# Designing a minibinder against 4-oxalocrotonate tautomerase

The target, 4-oxalocrotonate tautomerase from Novimethylophilus sp.: MPCLRIETTQGWLEGRSAELFARVDAALCQVLKVPPHDSLIRLNEYPEEKLYRPVSASKCHTFIEVALFAGRTLETKRALHATLTQVIVDLGAAEDDVTIALYEVALDNWGIRGGRPASEFSFGFPITI

The starting binder, 88 residues long: HRLRREIRAIRTFEDAVAAYEAMEKAIEEAKGKNFTKAELKRMKGNMTVVATWLDWLKEYPEEQDKAAGAYATMAALLEIVLDIIENA

This is the structural model for those sequences.
Amino acid sequence: MPCLRIETTQGWLEGRSAELFARVDAALCQVLKVPPHDSLIRLNEYPEEKLYRPVSASKCHTFIEVALFAGRTLETKRALHATLTQVIVDLGAAEDDVTIALYEVALDNWGIRGGRPASEFSFGFPITI
Amino acid sequence: HRLRREIRAIRTFEDAVAAYEAMEKAIEEAKGKNFTKAELKRMKGNMTVVATWLDWLKEYPEEQDKAAGAYATMAALLEIVLDIIENA
């Protein structure tokens, strides 16, 4: 049940948002073992004049925020960073244009399935690897 | 095209596996065509997504009947690959 926000400059993706979503979802599925099409993924594209980037960044600069269940290992987080970066690179960015922040949220702090804490449920797939 | 109809008919895990395998064969048969580097990368990327989702559903078979949205997206991704092959 990860929730992602992807922020970048408009234009360079050239209308490939559906492919971006599918490839990001596949990366989450591969790395986090979450079900296909179970994630919320949002794309925010800004006009160039509304996005202040680091001086070394290109217009392909992409910031990815990932809210996920706390409890993943560092090895899994490394793979997540690398795999999500590769998705963006494969669409046309440079590796140095991708920044990722992982927000680990304890299960008690996730409201799901009718507004209940995620800690009250059992999941049929791994959440601590 | 018979493959296109098969892709558009995907509703189950078995449908998706059959369509994926048929697409693999179609790609192999099209190796003599002139694809751009961008087309090859797009074809490979789409096939990788479909393969990844099918591998997950194979590992967690009780999730296969809950995956209607994934099957619809797989069909859309495979149709893009077929369009590239047919327009080459």

The site spans helical target residues (E19, A22, R23, D25, A26, C29, Q30, D90) and two loop segments, K33 to H37 and G124 to P126. The binder lays helix 3 across it, with R42, V49, T52, W53 and W56 facing the target, while the following loop and helix 4 lie alongside. None of these binders has been made or assayed, so all structures and binding effects are predictions.

## Helices 3 and 4 and their connecting loop

The first candidate combines V49Y and A70I, and ranks far worse than the start. No reliable pose emerges. Binder V49 had nestled against target A22, R23 and A26, while A70 only grazed P36 and H37. Both substitutions add bulk, and either could crowd the interface.

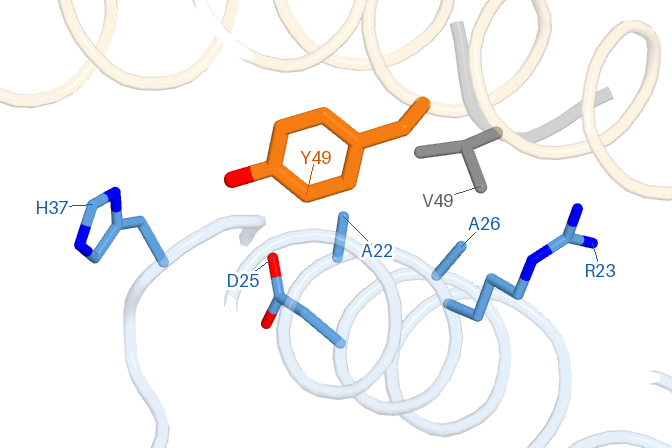
V49Y near target A22, R23, D25, A26 and H37, with the old side chain gray, the new one orange and target residues blue. In every panel, a dashed line is a polar contact in that particular model; a bond that most other predictions lack is treated as absent in the text.

With E63Y, the next candidate is predicted to bind better and becomes the running best. The glutamate in this binder loop had no lasting contact, whereas tyrosine rests against target P35 and F125. Aromatic rings pair well with proline and phenylalanine, so the gain probably comes from covering this nonpolar patch.

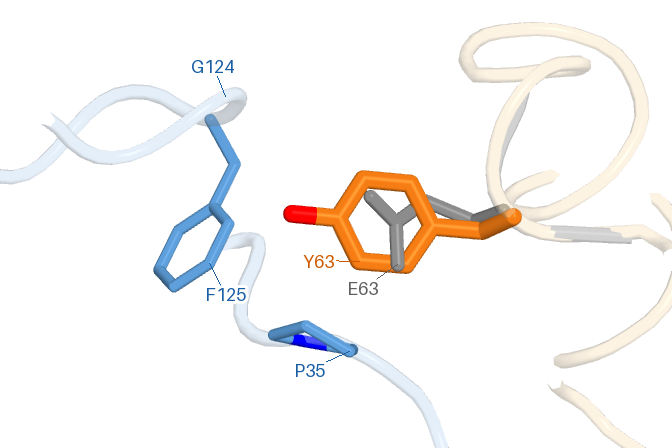
E63Y beside target P35, G124 and F125.

V49Q together with T73H ranks far worse than the running best, with no dependable placement. Glutamine puts a polar amide where valine met the target's alanines, and histidine replaces a helix 4 threonine that hydrogen-bonds to target H37. Their effects cannot be separated.

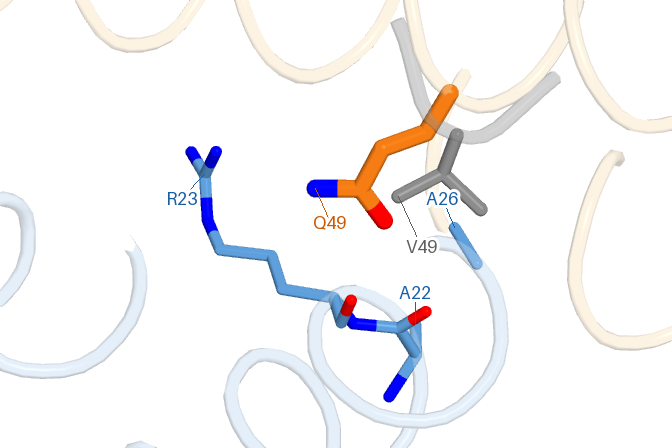
V49Q beside target A22, R23 and A26.

Pairing Y63N with T73R gives what is expected to be a much weaker binder, again without a trustworthy pose. Asparagine gives up the ring on target P35 and F125. Arginine, long and charged, may not fit where threonine reached target H37.

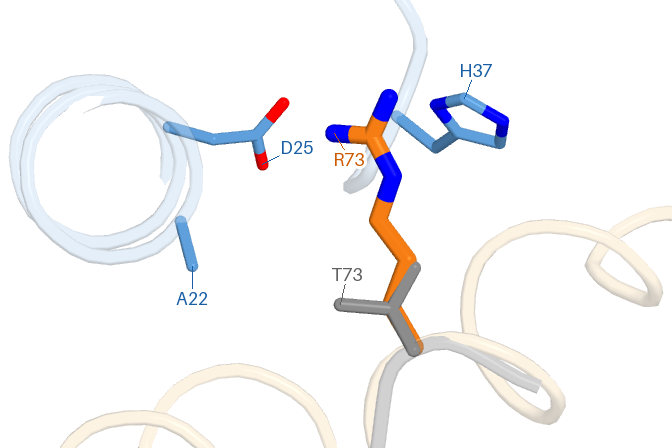
T73R near target A22, D25 and H37.

The candidate carrying W56L and A70T is predicted to bind far worse, and its position is uncertain. Binder W56 lies against target C29, K33, V34, P35, P36 and F125, and hydrogen-bonds to the backbone of K33 and V34. Leucine is smaller and has no side-chain donor, a plausible cause, though the branched threonine at 70 may contribute.

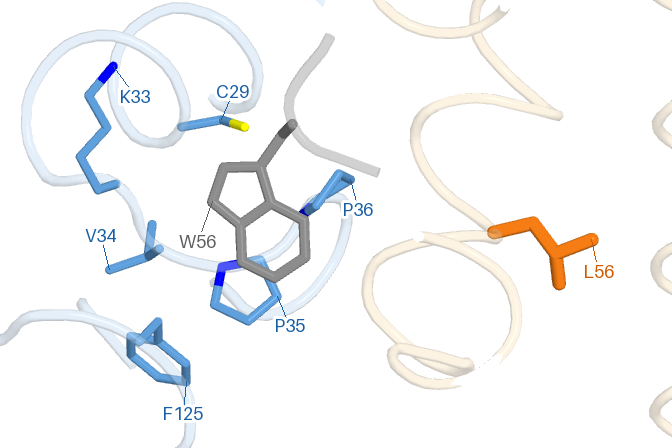
W56L, with the variant laid onto the earlier pose, among target C29, K33, V34, P35, P36 and F125.

G45N with Y63E ranks worse. Binder G45 only skimmed target R23; asparagine leans on it and hydrogen-bonds to E19. Binder K41 also gains a hydrogen bond to the backbone of target D90, while T52 loses Q30. At 63, glutamate abandons target P35 and F125 and merely brushes G124. The new polar contacts apparently fail to repay the lost packing.

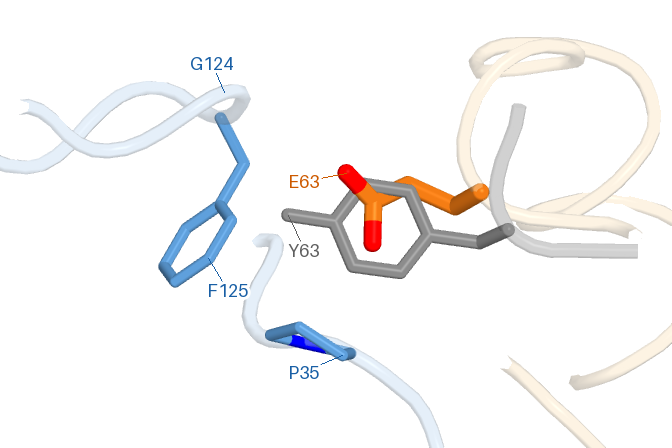
Y63E beside target P35, G124 and F125.

## The middle of helix 3

W53Y on its own is predicted to bind far worse, and yields no convincing pose. The tryptophan had hydrogen-bonded to target D25 and packed against D25, A26, C29, P36 and H37. Tyrosine can also donate a hydrogen bond, but its smaller ring may fill this space less well here.

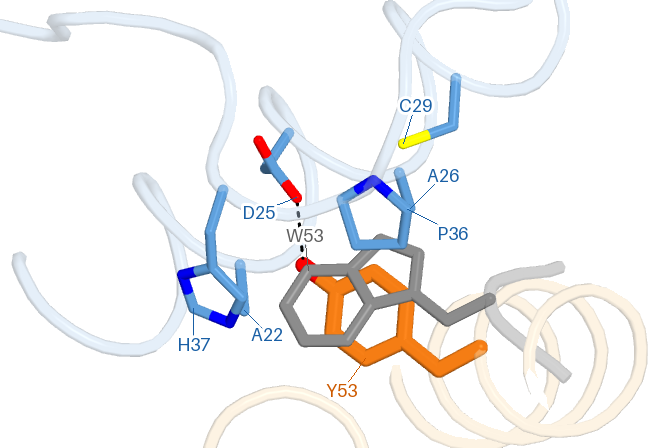
W53Y among target A22, D25, A26, C29, P36 and H37.

The next candidate combines T52I and W53Y, and is expected to be a far stronger binder. It becomes the running best, carrying both substitutions forward with Y63. I52 touches target A26 and Q30, just as threonine did. Y53 keeps the hydrogen bond to D25 and the packing on D25, A26, C29 and P36, though not H37.

Only T52I separates this candidate from the previous one, so isoleucine makes the difference when tyrosine occupies 53. The contacts alone do not explain so large a swing. Isoleucine is greasier and more comfortable in a helix than threonine, and may steady its neighbor. T52I is never tried with W53, so whether tyrosine itself helps is unknown.

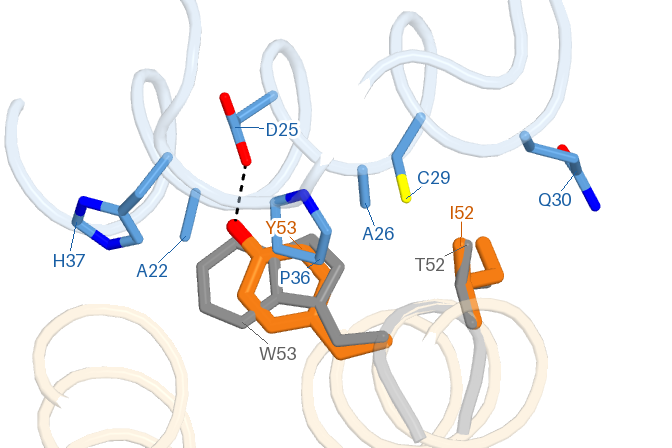
W53Y and T52I against target A22, D25, A26, C29, Q30, P36 and H37.

## Facing the target's loops

A70Y ranks far worse than the new running best. Alanine scarcely reached target P36 and H37, and tyrosine packs against both, so added contact does not guarantee improvement. Perhaps the ring strains the fit of helix 4, which would agree with the earlier candidates that enlarged this position.

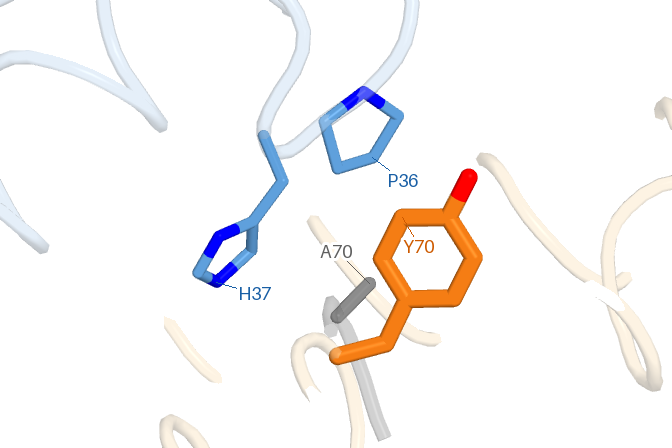
A70Y beside target P36 and H37.

With W56I and G69Q, the binder is predicted to bind much worse, and it adopts a different pose. I56 reaches only target A26 and P36, losing tryptophan's hydrogen bonds. The backbone of binder G69 had hydrogen-bonded to target H37, but Q69 makes no persistent contact. Either loss could dislodge the binder.

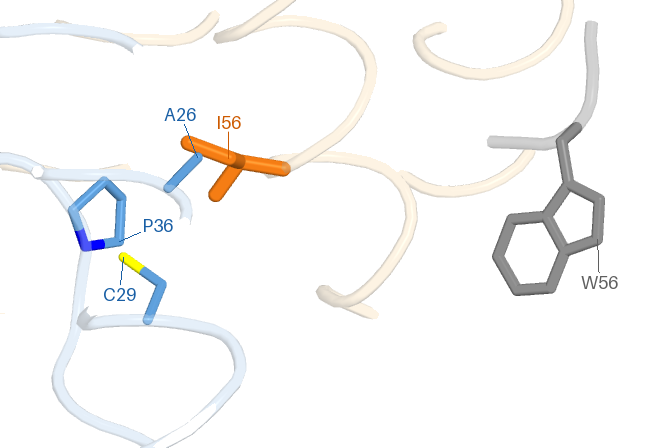
W56I, with the old binder laid onto the new pose, near target A26, C29 and P36.

E62Q ranks about the same and is not kept. Both side chains just graze target G124 from the binder's loop, suggesting that the charge matters little at this edge.

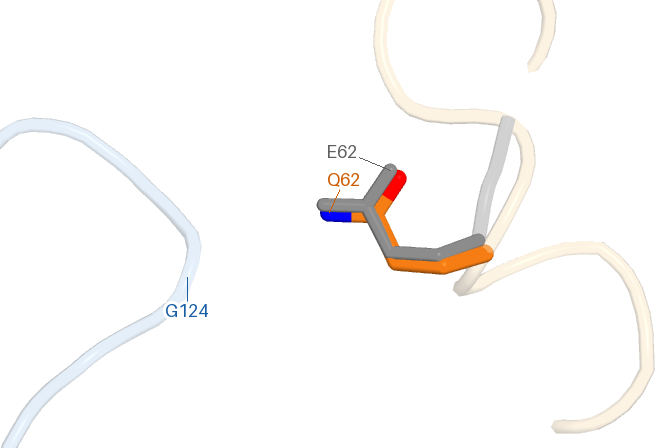
E62Q beside target G124.

A much weaker binder is expected from W56Y, which leaves the pose unresolved. Tyrosine retains a ring and a donor, but its hydroxyl sits differently from tryptophan's NH. It probably cannot both cover the surface around target C29, P35 and F125 and reach the backbone of K33 and V34.

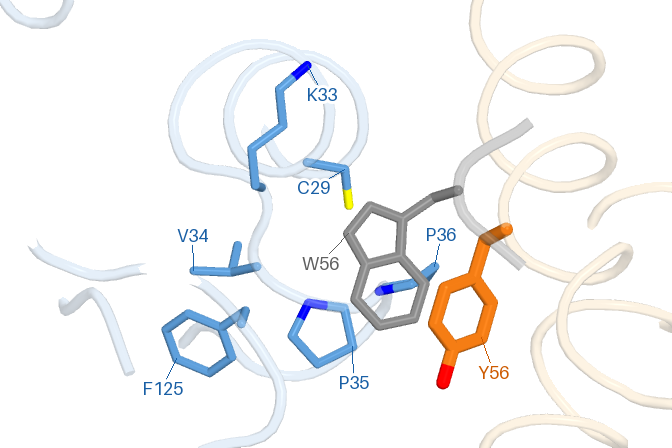
W56Y among target C29, K33, V34, P35, P36 and F125.

W56Q also ranks far worse. The binder settles in another pose, where glutamine touches only target P36. Its amide could donate a hydrogen bond but offers little nonpolar surface. Together, these substitutions suggest that position 56 needs tryptophan's particular combination of breadth and donor geometry.

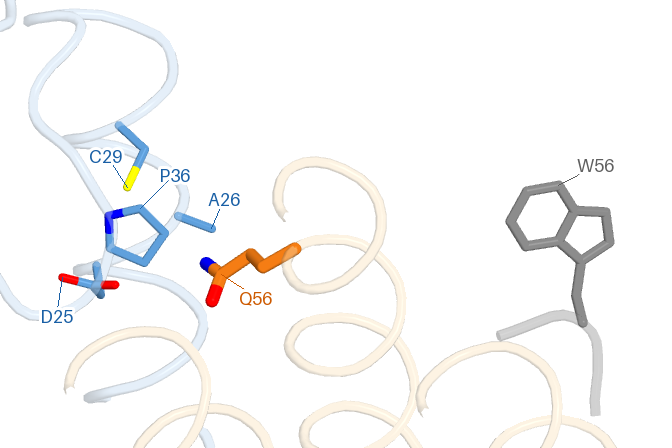
W56Q, with the old binder laid onto the new pose, near target D25, A26, C29 and P36.

For Y60T, predicted binding is far worse, with no reliable placement. Binder Y60 extends from the loop onto target F125 and P126. Threonine is probably too short to cover them, echoing the value of a ring at 63.

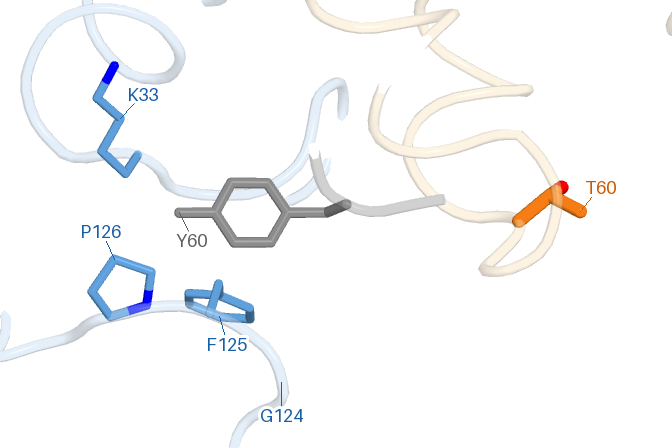
Y60T, with the variant laid onto the earlier pose, near target K33, G124, F125 and P126.

## Along helix 3

Y53G is expected to be a far weaker binder and produces no credible pose. Glycine removes both the hydroxyl that bonded to target D25 and the ring against A26, C29 and P36. It may also loosen the helix.

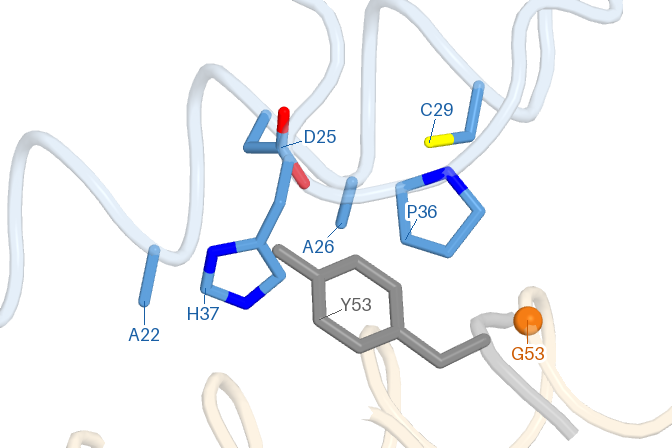
Y53G near target A22, D25, A26, C29, P36 and H37.

Combining I52V with T73F ranks far worse. Valine keeps target A26 and Q30 and adds C29, while phenylalanine trades threonine's hydrogen bond to H37 for packing on A22 and H37. Binder E59 gains a salt bridge to target K33. However, Y53 loses its packing on D25, Y63 on P35, and L77 on A22. These scattered losses suggest a disturbed fit, attributable to neither substitution alone.

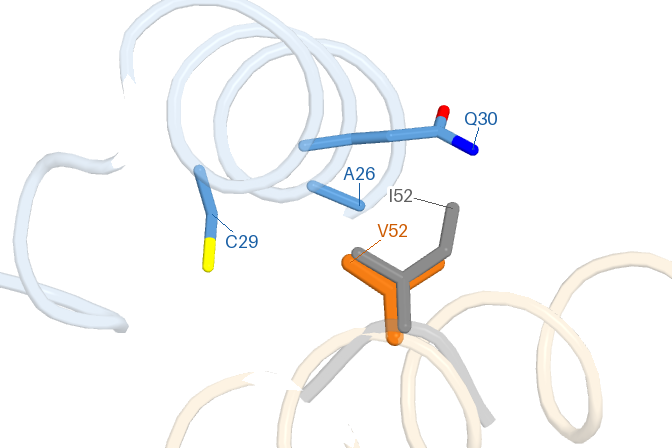
I52V beside target A26, C29 and Q30.

The candidate with Y53N and W56M is predicted to bind worse, in a changed pose. N53 loses the hydrogen bond to target D25 and only brushes A22 and H37. M56 meets A26 and P36 without tryptophan's hydrogen bonds. The contacts do not explain why losing both rings costs less than the single substitutions at these positions.

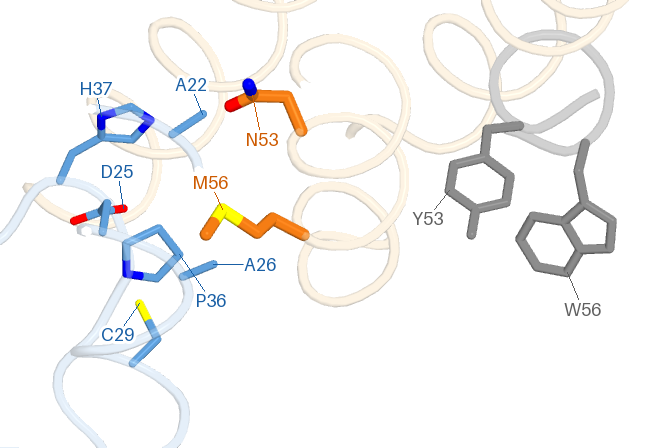
W56M and Y53N, with the old binder laid onto the new pose, near target A22, D25, A26, C29, P36 and H37.

R42L ranks far worse, and the binder cannot be placed with confidence. Arginine lay against target E19 and formed a salt bridge with it. Leucine cannot pair with that charge, so this end of helix 3 probably loses an anchor.

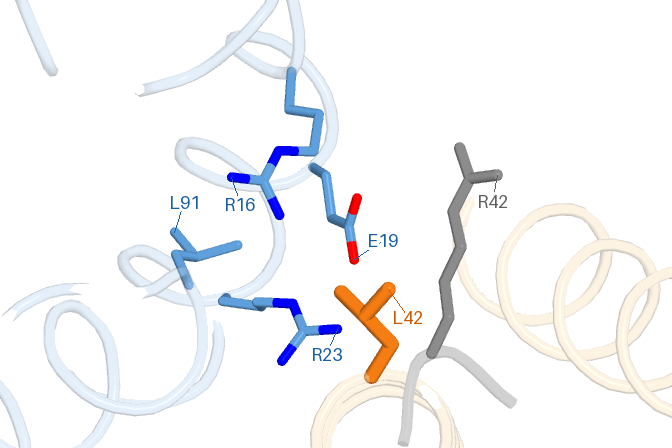
R42L near target R16, E19, R23 and L91.

## The whole interface

The best design overall carries T52I, W53Y and E63Y. It ranks far better than the start, and its interface is predicted with confidence.

Its sequence: HRLRREIRAIRTFEDAVAAYEAMEKAIEEAKGKNFTKAELKRMKGNMTVVAIYLDWLKEYPEYQDKAAGAYATMAALLEIVLDIIENA

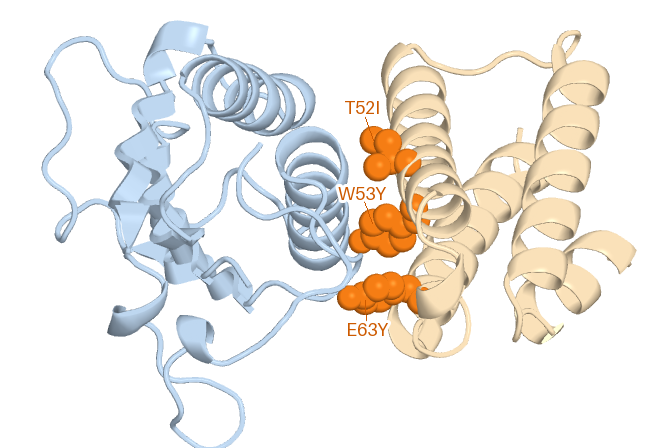
The final complex, with the target pale blue, the binder pale orange and side chains that differ from the start as orange spheres.

The predictions favor a core on binder helix 3. Tryptophan at 56 covers target C29 and the K33 to P36 loop while hydrogen-bonding to its backbone. An aromatic donor at 53 meets target D25, with tyrosine favored only alongside isoleucine at 52. Arginine at 42 pairs with target E19, and tyrosines at 60 and 63 cover the patch formed by target P35, F125 and P126.

Compact residues appear preferable at the flanks: V49 against target A22 and A26, and G69, A70 and T73 beside H37. Among these, only position 70 is tested alone, so the others are less certain. The predictions argue against replacing W56, shrinking the tyrosines, removing the charge at 42 or adding bulk at 70, even when a substitution creates new contacts.